Scientist: The target is a cupin type-1 domain-containing protein from Weissella.

Target sequence: MEEKEVATQYGVKTNFRLMPNGEARLGLVATDGSSYTRTVNQTGAWQNSHYHEKYQEVYIVQTGKVVLATYEANDELKLTVYQTGDYFVVPARQSHNIYQEAHAVTHNVKFGDSEPTDWHADEQLDRLIADVDVQTLV

Starting minibinder: SERKLKRKLLKAFEKIDPETTDPAELLEAIYDVIDSLDDLIEEVEEMDDDDDDEDIKELRRIFKIIFKVFKRLFKAMIKVKK

Co-folded model of the target and the binder:
């Protein structure tokens, strides 16, 4: 998988990535670490569960449905469905995963004076998600 | 209403073509999003509210956050443009 060098003319780090899970992502990262990512799905797919120490995120759903996986206060799995026109916020230190259905389009803005290495896997959330029949939700 | 504001936010982001990788088109789209958010911020700041609608307060905050991030991205892009 190769990143495309789109930003050499415009002074931002622009990354186009075709992810193994079928997401096509266009990312822009400013020098202060804040970022924008546009995601387009070819197939329905989960990402990888994680949290950020400092980054907060805003997601905007342009097309299709998205399922947000988080923990309940009792560490049980919480699944929330968002659709076209919805937005949601992921606060810092909240472990989450995102399922985007085939052909979904989302926009993501990260902020909070951090850097791209602020990404911490949560394998337990991945294990909880493995049992979800997401097709019943979308 | 919250529904109208959410729709306008969506319309601002729809200016970013889901298929574009062209930096010039992306720069124009970022500028257009900034311009749309400026109008939305002005609109939400002028709303007469004798209610403490938490959903509107959250959208106001979100508009300002996105506006600041996109302005930083735009400034970075034009700073090195020749």
């Amino acid at each position: 998988m190769e990143e495309k060098e789109v930003a050499t003319q415009y002074g931002v780090k622009t990354n186009f990535r075709l992810m193994p899970n079928g997401e096509a992502r266009l990312g822009l990262v400013a020098t202060d670490g804040s970022s924008y990512t546009r995601t387009v799905n070819q197939t329905g797919a989960w990402q990888n569960s994680h949290y950020h120490e400092k980054y907060q995120e805003v997601y905007i759903v342009q097309t299709g449905k998205v399922v947000l996986a988080t923990y309940e206060a009792n560490d049980e799995l919480k699944l929330t469905v968002y659709q076209t026109g919805d937005y949601f916020v992921v606060p810092a230190r909240q472990s989450h995963n995102i399922y985007q259905e085939a052909h979904a389009v989302t926009h993501n803005v990260k902020f909070g004076d951090s850097e791209p290495t602020d990404w911490h896997a949560d394998e337990q959330l991945d294990r909880l998600i493995a049992d979800v029949d997401v097709q019943t939700l979308v | 209403s919250e529904r109208k504001l959410k729709r306008k936010l969506l319309k601002a982001f729809e200016k970013i073509d889901p298929e574009t990788t062209d930096p010039a088109e992306l720069l124009e789209a970022i500028y257009d999003v900034i311009d749309s958010l400026d109008d939305l911020i002005e609109e939400v700041e002028e709303m007469d509210d004798d209610d403490d609608d938490e959903d509107i307060k959250e959208l106001r905050r979100i508009f300002k956050i996105i506006f600041k991030v996109f302005k930083r991205l735009f400034k970075a892009m034009i700073k090195v443009k020749k």

Colleague: Every structure and binding outcome here is computed, not measured.

Scientist: What does Pro18Val/Ala76Asp do to the binder?

Colleague: It is predicted to be helpful, and this candidate becomes the template. Ala76, in the third helix, hardly reaches the target, whereas Asp76 hydrogen-bonds to both the side chain and backbone of target Thr31. In the binder's loop, Val18 loses proline's backbone hydrogen bond to target Arg38, but Ile16 gains one. The aspartate plausibly drives the gain, though it isn't tested alone.

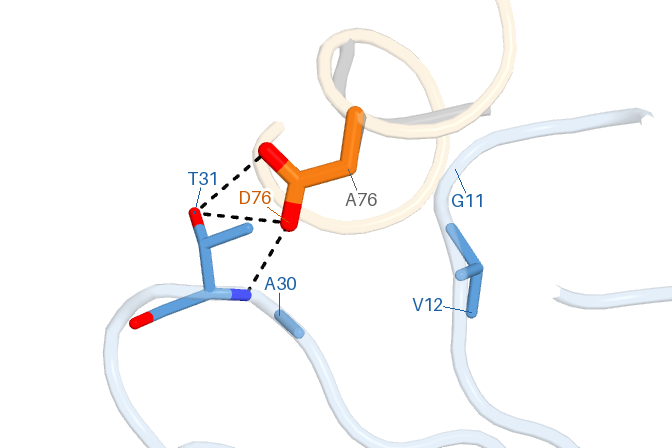
Ala76Asp near target Val12 and Thr31, with the old side chain gray, the new one orange and target residues blue. The close-ups each come from a single predicted structure, whose polar contacts are dashed; the text counts only contacts that most of the models share.

Scientist: And Leu26Asn/Val69His?

Colleague: The predicted effect is strongly negative. Val69, in the third helix, rests against target Ser34 and Val109, while histidine only grazes Val109 and Phe111. In the second helix, Asn26 trades target Leu28 for target Leu26. Both mutations put polar groups beside greasy side chains, a likely cost.

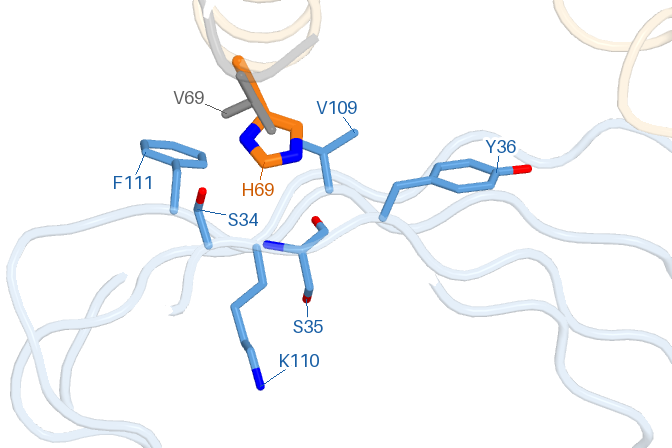
Val69His near target Ser34, Val109 and Phe111.

Scientist: How does Asp17Tyr/Leu73Arg fare?

Colleague: The calculation heavily disfavors it. Asp17 in the loop has a salt bridge and a backbone hydrogen bond to target Arg38, and tyrosine gives up both to lie against target Gln62, Thr63 and Val105. Arg73 also loses leucine's packing on target Leu28 and Ala30, a nonpolar patch that probably suits a charge poorly.

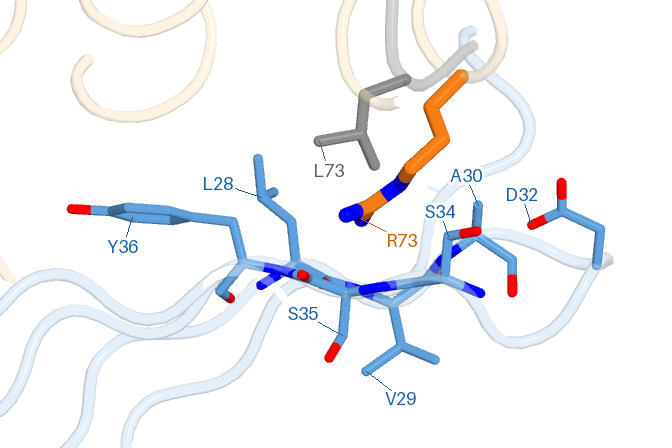
Leu73Arg near target Leu28, Ala30 and Asp32.

Scientist: What about Ile66Val/Leu73Ile?

Colleague: That is predicted to be harmless, but no gain, so the template stays. Position 66 only brushes target Ile60 and Val109 with either residue. Ile73 lets go of target Ala30 but holds Leu28, so keeping a hydrophobic residue there may be enough.

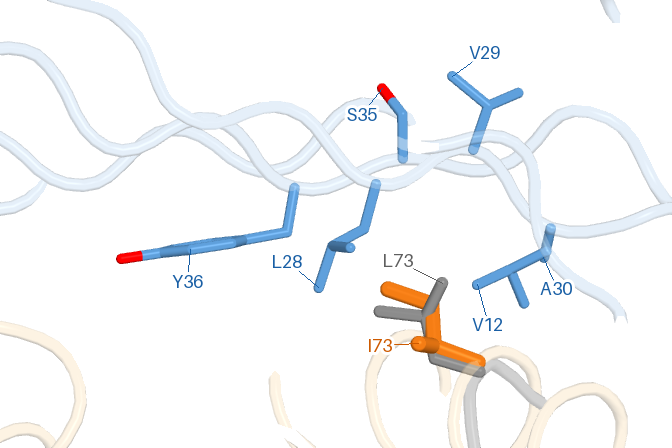
Leu73Ile near target Leu28 and Ala30.

Scientist: What happens with Phe13Met/Ile16Phe?

Colleague: It is superior by the score and becomes the template, carrying Val18 and Asp76 along. Met13, in the first helix, keeps phenylalanine's contacts with target Tyr36, Ile60 and His107. The binder's new Phe16 retains isoleucine's contacts with target Tyr36 and Arg38 and also reaches target Leu26 and Leu28. The ring seems to cover more hydrophobic surface, although the two mutations share the credit.

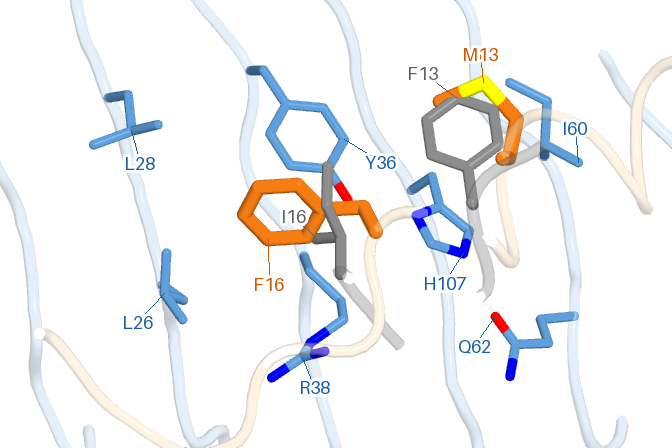
Phe13Met/Ile16Phe near target Leu26, Leu28, Tyr36, Arg38, Ile60 and His107.

Scientist: And Ile66Val/Asp76Leu on that template?

Colleague: It is predicted to diminish binding. Leu76 touches target Val12 and Ala30 but cannot make aspartate's hydrogen bonds to Thr31. Val66 loosens a contact with target Val109. Since Ile66Val is tolerated in the earlier pairing, I suspect the lost hydrogen bonds more.

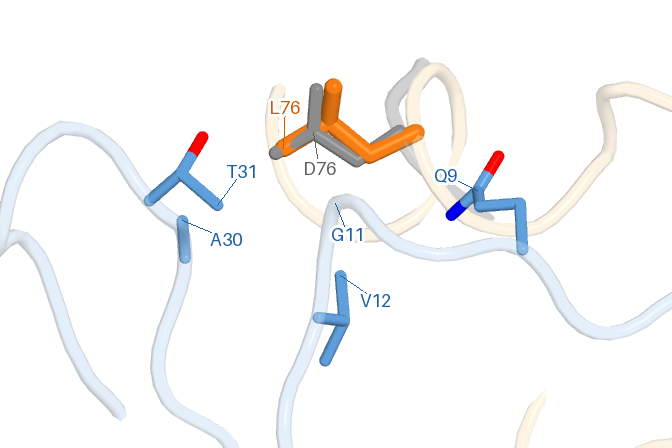
Asp76Leu near target Val12, Ala30 and Thr31.

Scientist: Where does Leu10Phe/Arg61Leu land?

Colleague: It is far inferior by the score. In the first helix, Phe10 extends leucine's contact with target Gln62 to Ile60, Val61, Thr84 and Gly85. In the third, Arg61 only skims target Gln56, Val89 and Phe111, and leucine has no lasting contact. These changes don't explain so large a drop.

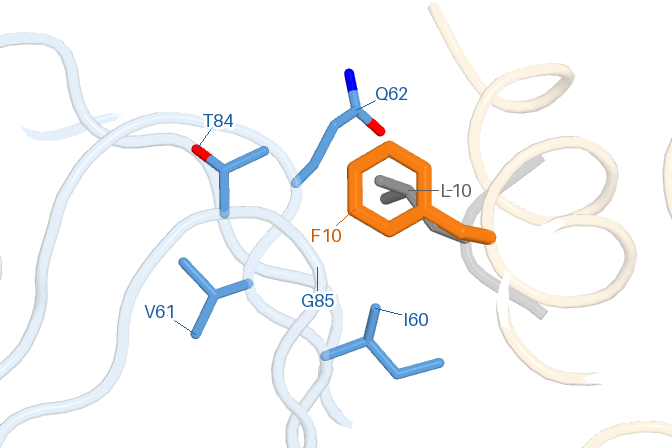
Leu10Phe near target Ile60, Gln62 and Gly85.

Scientist: What comes of Leu9Trp/Asp55Trp?

Colleague: The pair is predicted to be very harmful. Trp9 keeps leucine's contact with target Ile60 and adds Tyr87, while Trp55 loses aspartate's faint touch on that tyrosine. Meanwhile, binder Met13 slips off target Tyr36 and binder Phe16 stops leaning on target Arg38, so the added bulk may unseat neighboring contacts.

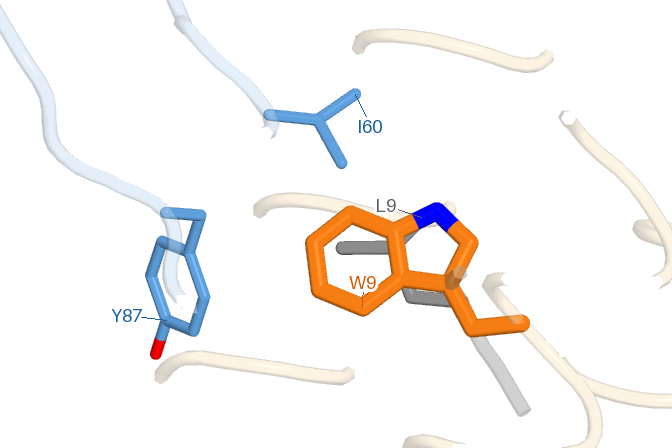
Leu9Trp near target Ile60 and Tyr87.

Scientist: And Glu19Asp/Phe70Trp?

Colleague: Its predicted effect is sharply negative. Asp19 in the loop turns a glancing contact with target Arg38 into a salt bridge, and Trp70 sits on target Tyr36 as phenylalanine does. However, binder Thr21 loses its backbone hydrogen bond to target Tyr10 and its contact with target Phe16. Either mutation might be shifting the loop.

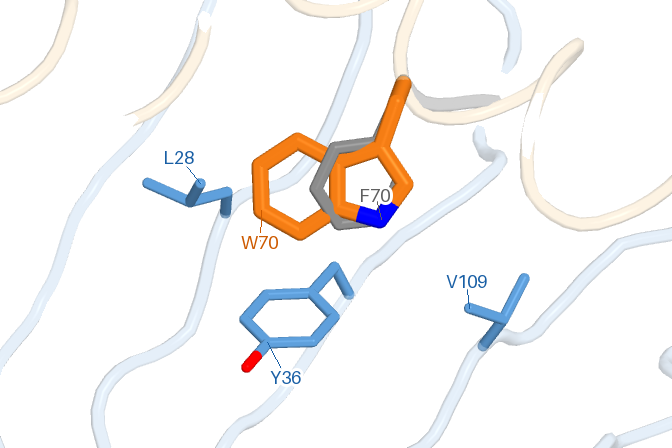
Phe70Trp near target Leu28, Tyr36 and Val109.

Scientist: How about Leu10Ala/Asp76Lys?

Colleague: The calculation disfavors it. Ala10 is too short to keep leucine's packing on target Gln62. Lys76 reaches target Ala30 and Asp32 and still hydrogen-bonds to Thr31, but the bond to that residue's backbone is gone. Lysine can only donate hydrogen bonds, so it may be a poor substitute for an acceptor.

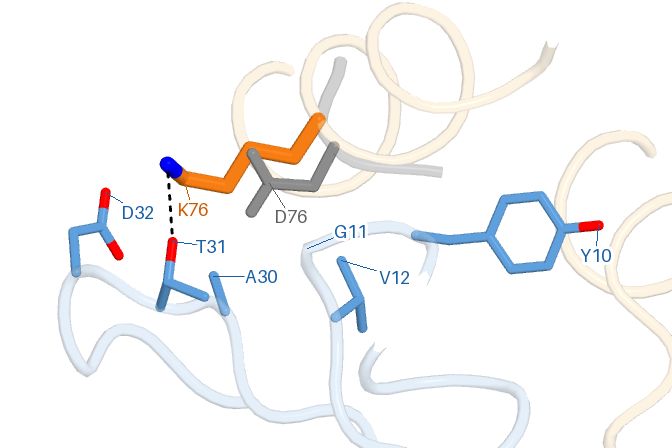
Asp76Lys near target Ala30, Thr31 and Asp32.

Scientist: What does Leu26Ile/Ile62Glu give?

Colleague: It is far inferior by the score, and its placement is too uncertain to read new contacts. In the template, binder Leu26 lies against target Tyr10 and Leu26, and binder Ile62 against target Val58 and Tyr87. Burying glutamate's charge there could be costly, but the branching of Ile26 may also matter.

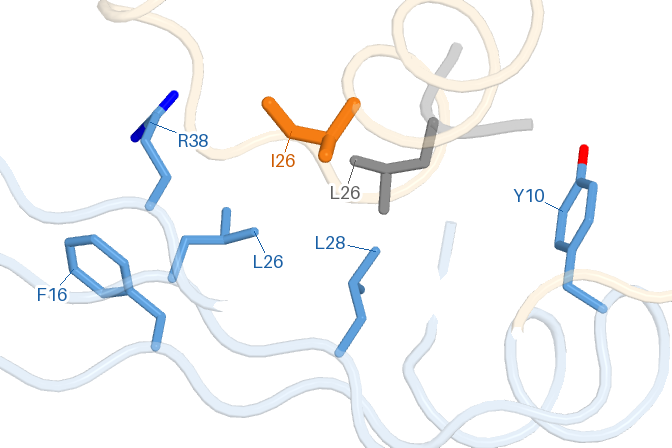
Leu26Ile near target Tyr10, Leu26 and Leu28.

Scientist: And Arg61Lys/Asp76Ile?

Colleague: That is predicted to be harmful. Lys61 loses arginine's already faint contacts. Ile76 settles against target Gly11 and Val12 without bonding to Thr31. As with leucine, nonpolar contact apparently fails to replace aspartate's hydrogen bonds.

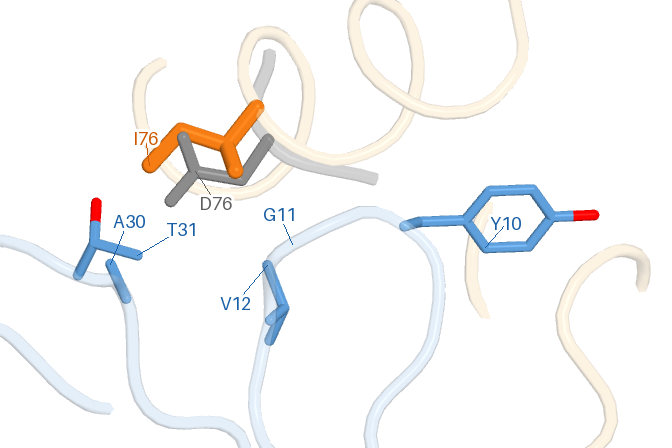
Asp76Ile near target Gly11, Val12 and Thr31.

Scientist: What is the outcome for Val18Met/Asp76Thr?

Colleague: It is predicted to diminish binding greatly. Met18 loses the backbone hydrogen bond that valine makes to target Arg38 in this template. Thr76, despite its hydroxyl, keeps only the contact with target Val12 and makes no bond to Thr31. Losing polar anchors at two separate sites could account for the large drop.

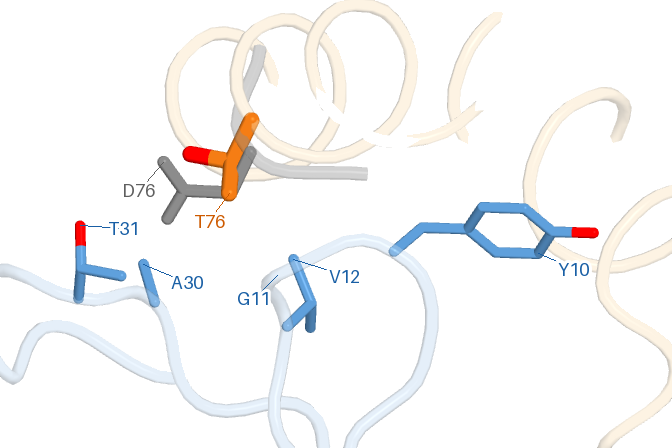
Asp76Thr near target Val12 and Thr31.

Scientist: How does Glu14Arg/Leu26Phe compare?

Colleague: The predicted effect is negative. Arg14 stays against target Gln62 and adds a backbone hydrogen bond to it. Binder Phe26 keeps target Leu26 and gains target Phe16 and Leu28, but leaves target Tyr10, which also loses its bond with binder Thr21. Those losses, and Met13 leaving target Tyr36, may outweigh the gains.

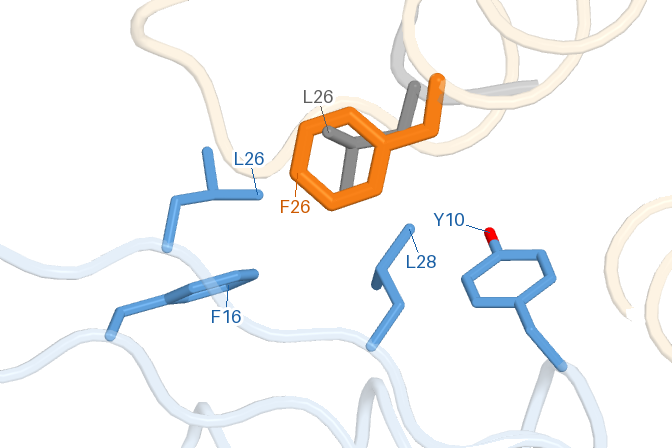
Leu26Phe near target Tyr10, Phe16, Leu26 and Leu28.

Scientist: And Phe16Ile/Arg72Tyr?

Colleague: It is strongly disfavored by the calculation. Back as isoleucine, binder position 16 keeps target Tyr36 but loses Leu26, Leu28 and Arg38. Tyr72 still touches target Asp32, but without arginine's salt bridge or its contact with Ala30. Both losses probably count.

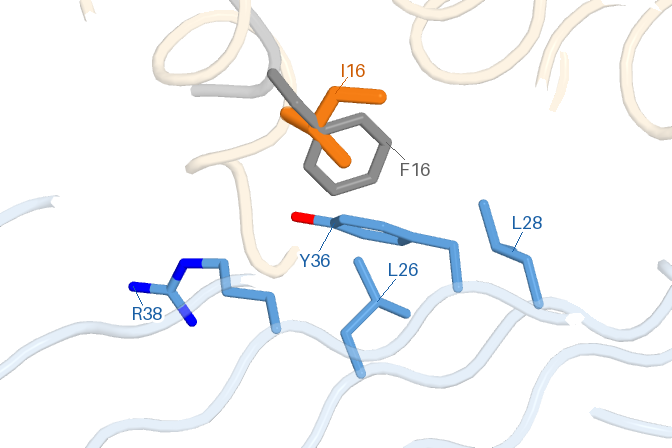
Phe16Ile near target Leu26, Leu28, Tyr36 and Arg38.

Scientist: What about Lys6Asn/Leu10Tyr?

Colleague: The candidate is inferior by the score. Asn6, in the first helix, stays against target Tyr87 but cannot form lysine's salt bridge with Asp86. Binder Tyr10 keeps target Gln62 and adds Thr84 and Gly85. As with phenylalanine there, wider contact comes with no overall gain, though the lost charge pair may be responsible here.

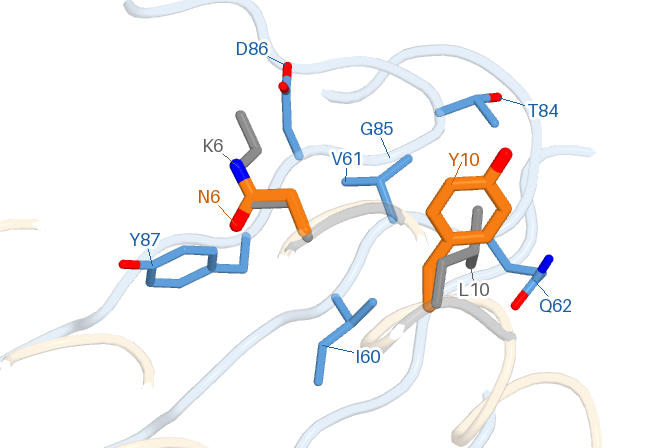
Lys6Asn/Leu10Tyr near target Gln62, Gly85, Asp86 and Tyr87.

Scientist: Which design comes out best overall?

Colleague: The template carrying Phe13Met/Ile16Phe/Pro18Val/Ala76Asp. It is superior to the start by the score, and its interface is confidently predicted.

Final sequence: SERKLKRKLLKAMEKFDVETTDPAELLEAIYDVIDSLDDLIEEVEEMDDDDDDEDIKELRRIFKIIFKVFKRLFKDMIKVKK

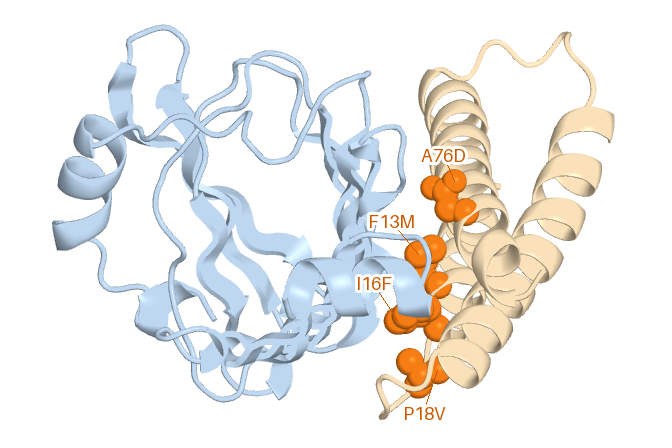
The final complex, with the target pale blue, the binder pale orange and side chains that differ from the start as orange spheres.

Scientist: So what does this target want from a binder?

Colleague: The predictions favor hydrophobic coverage of its strands, held by a few polar anchors. On the binder, that means phenylalanine at 16 for target Leu26, Leu28 and Tyr36, with Met13 and Phe70 also on that tyrosine. Medium-sized aliphatic residues suit positions 9, 10, 26, 62, 69 and 73, and there seems to be some latitude at 66 and 73.

The favored anchors are binder Asp76 to target Thr31, Arg72 to target Asp32 and Lys6 to target Asp86. Backbone hydrogen bonds add to these, from binder Phe16 and Val18 to target Arg38 and from binder Thr21 to target Tyr10.

The calculations argue against replacing Asp76, putting polar or charged residues at 26, 62, 69 or 73, and adding larger aromatics at 9, 10, 26 or 70 simply to touch more surface. Because the mutations come in pairs, each preference for a single position remains an inference.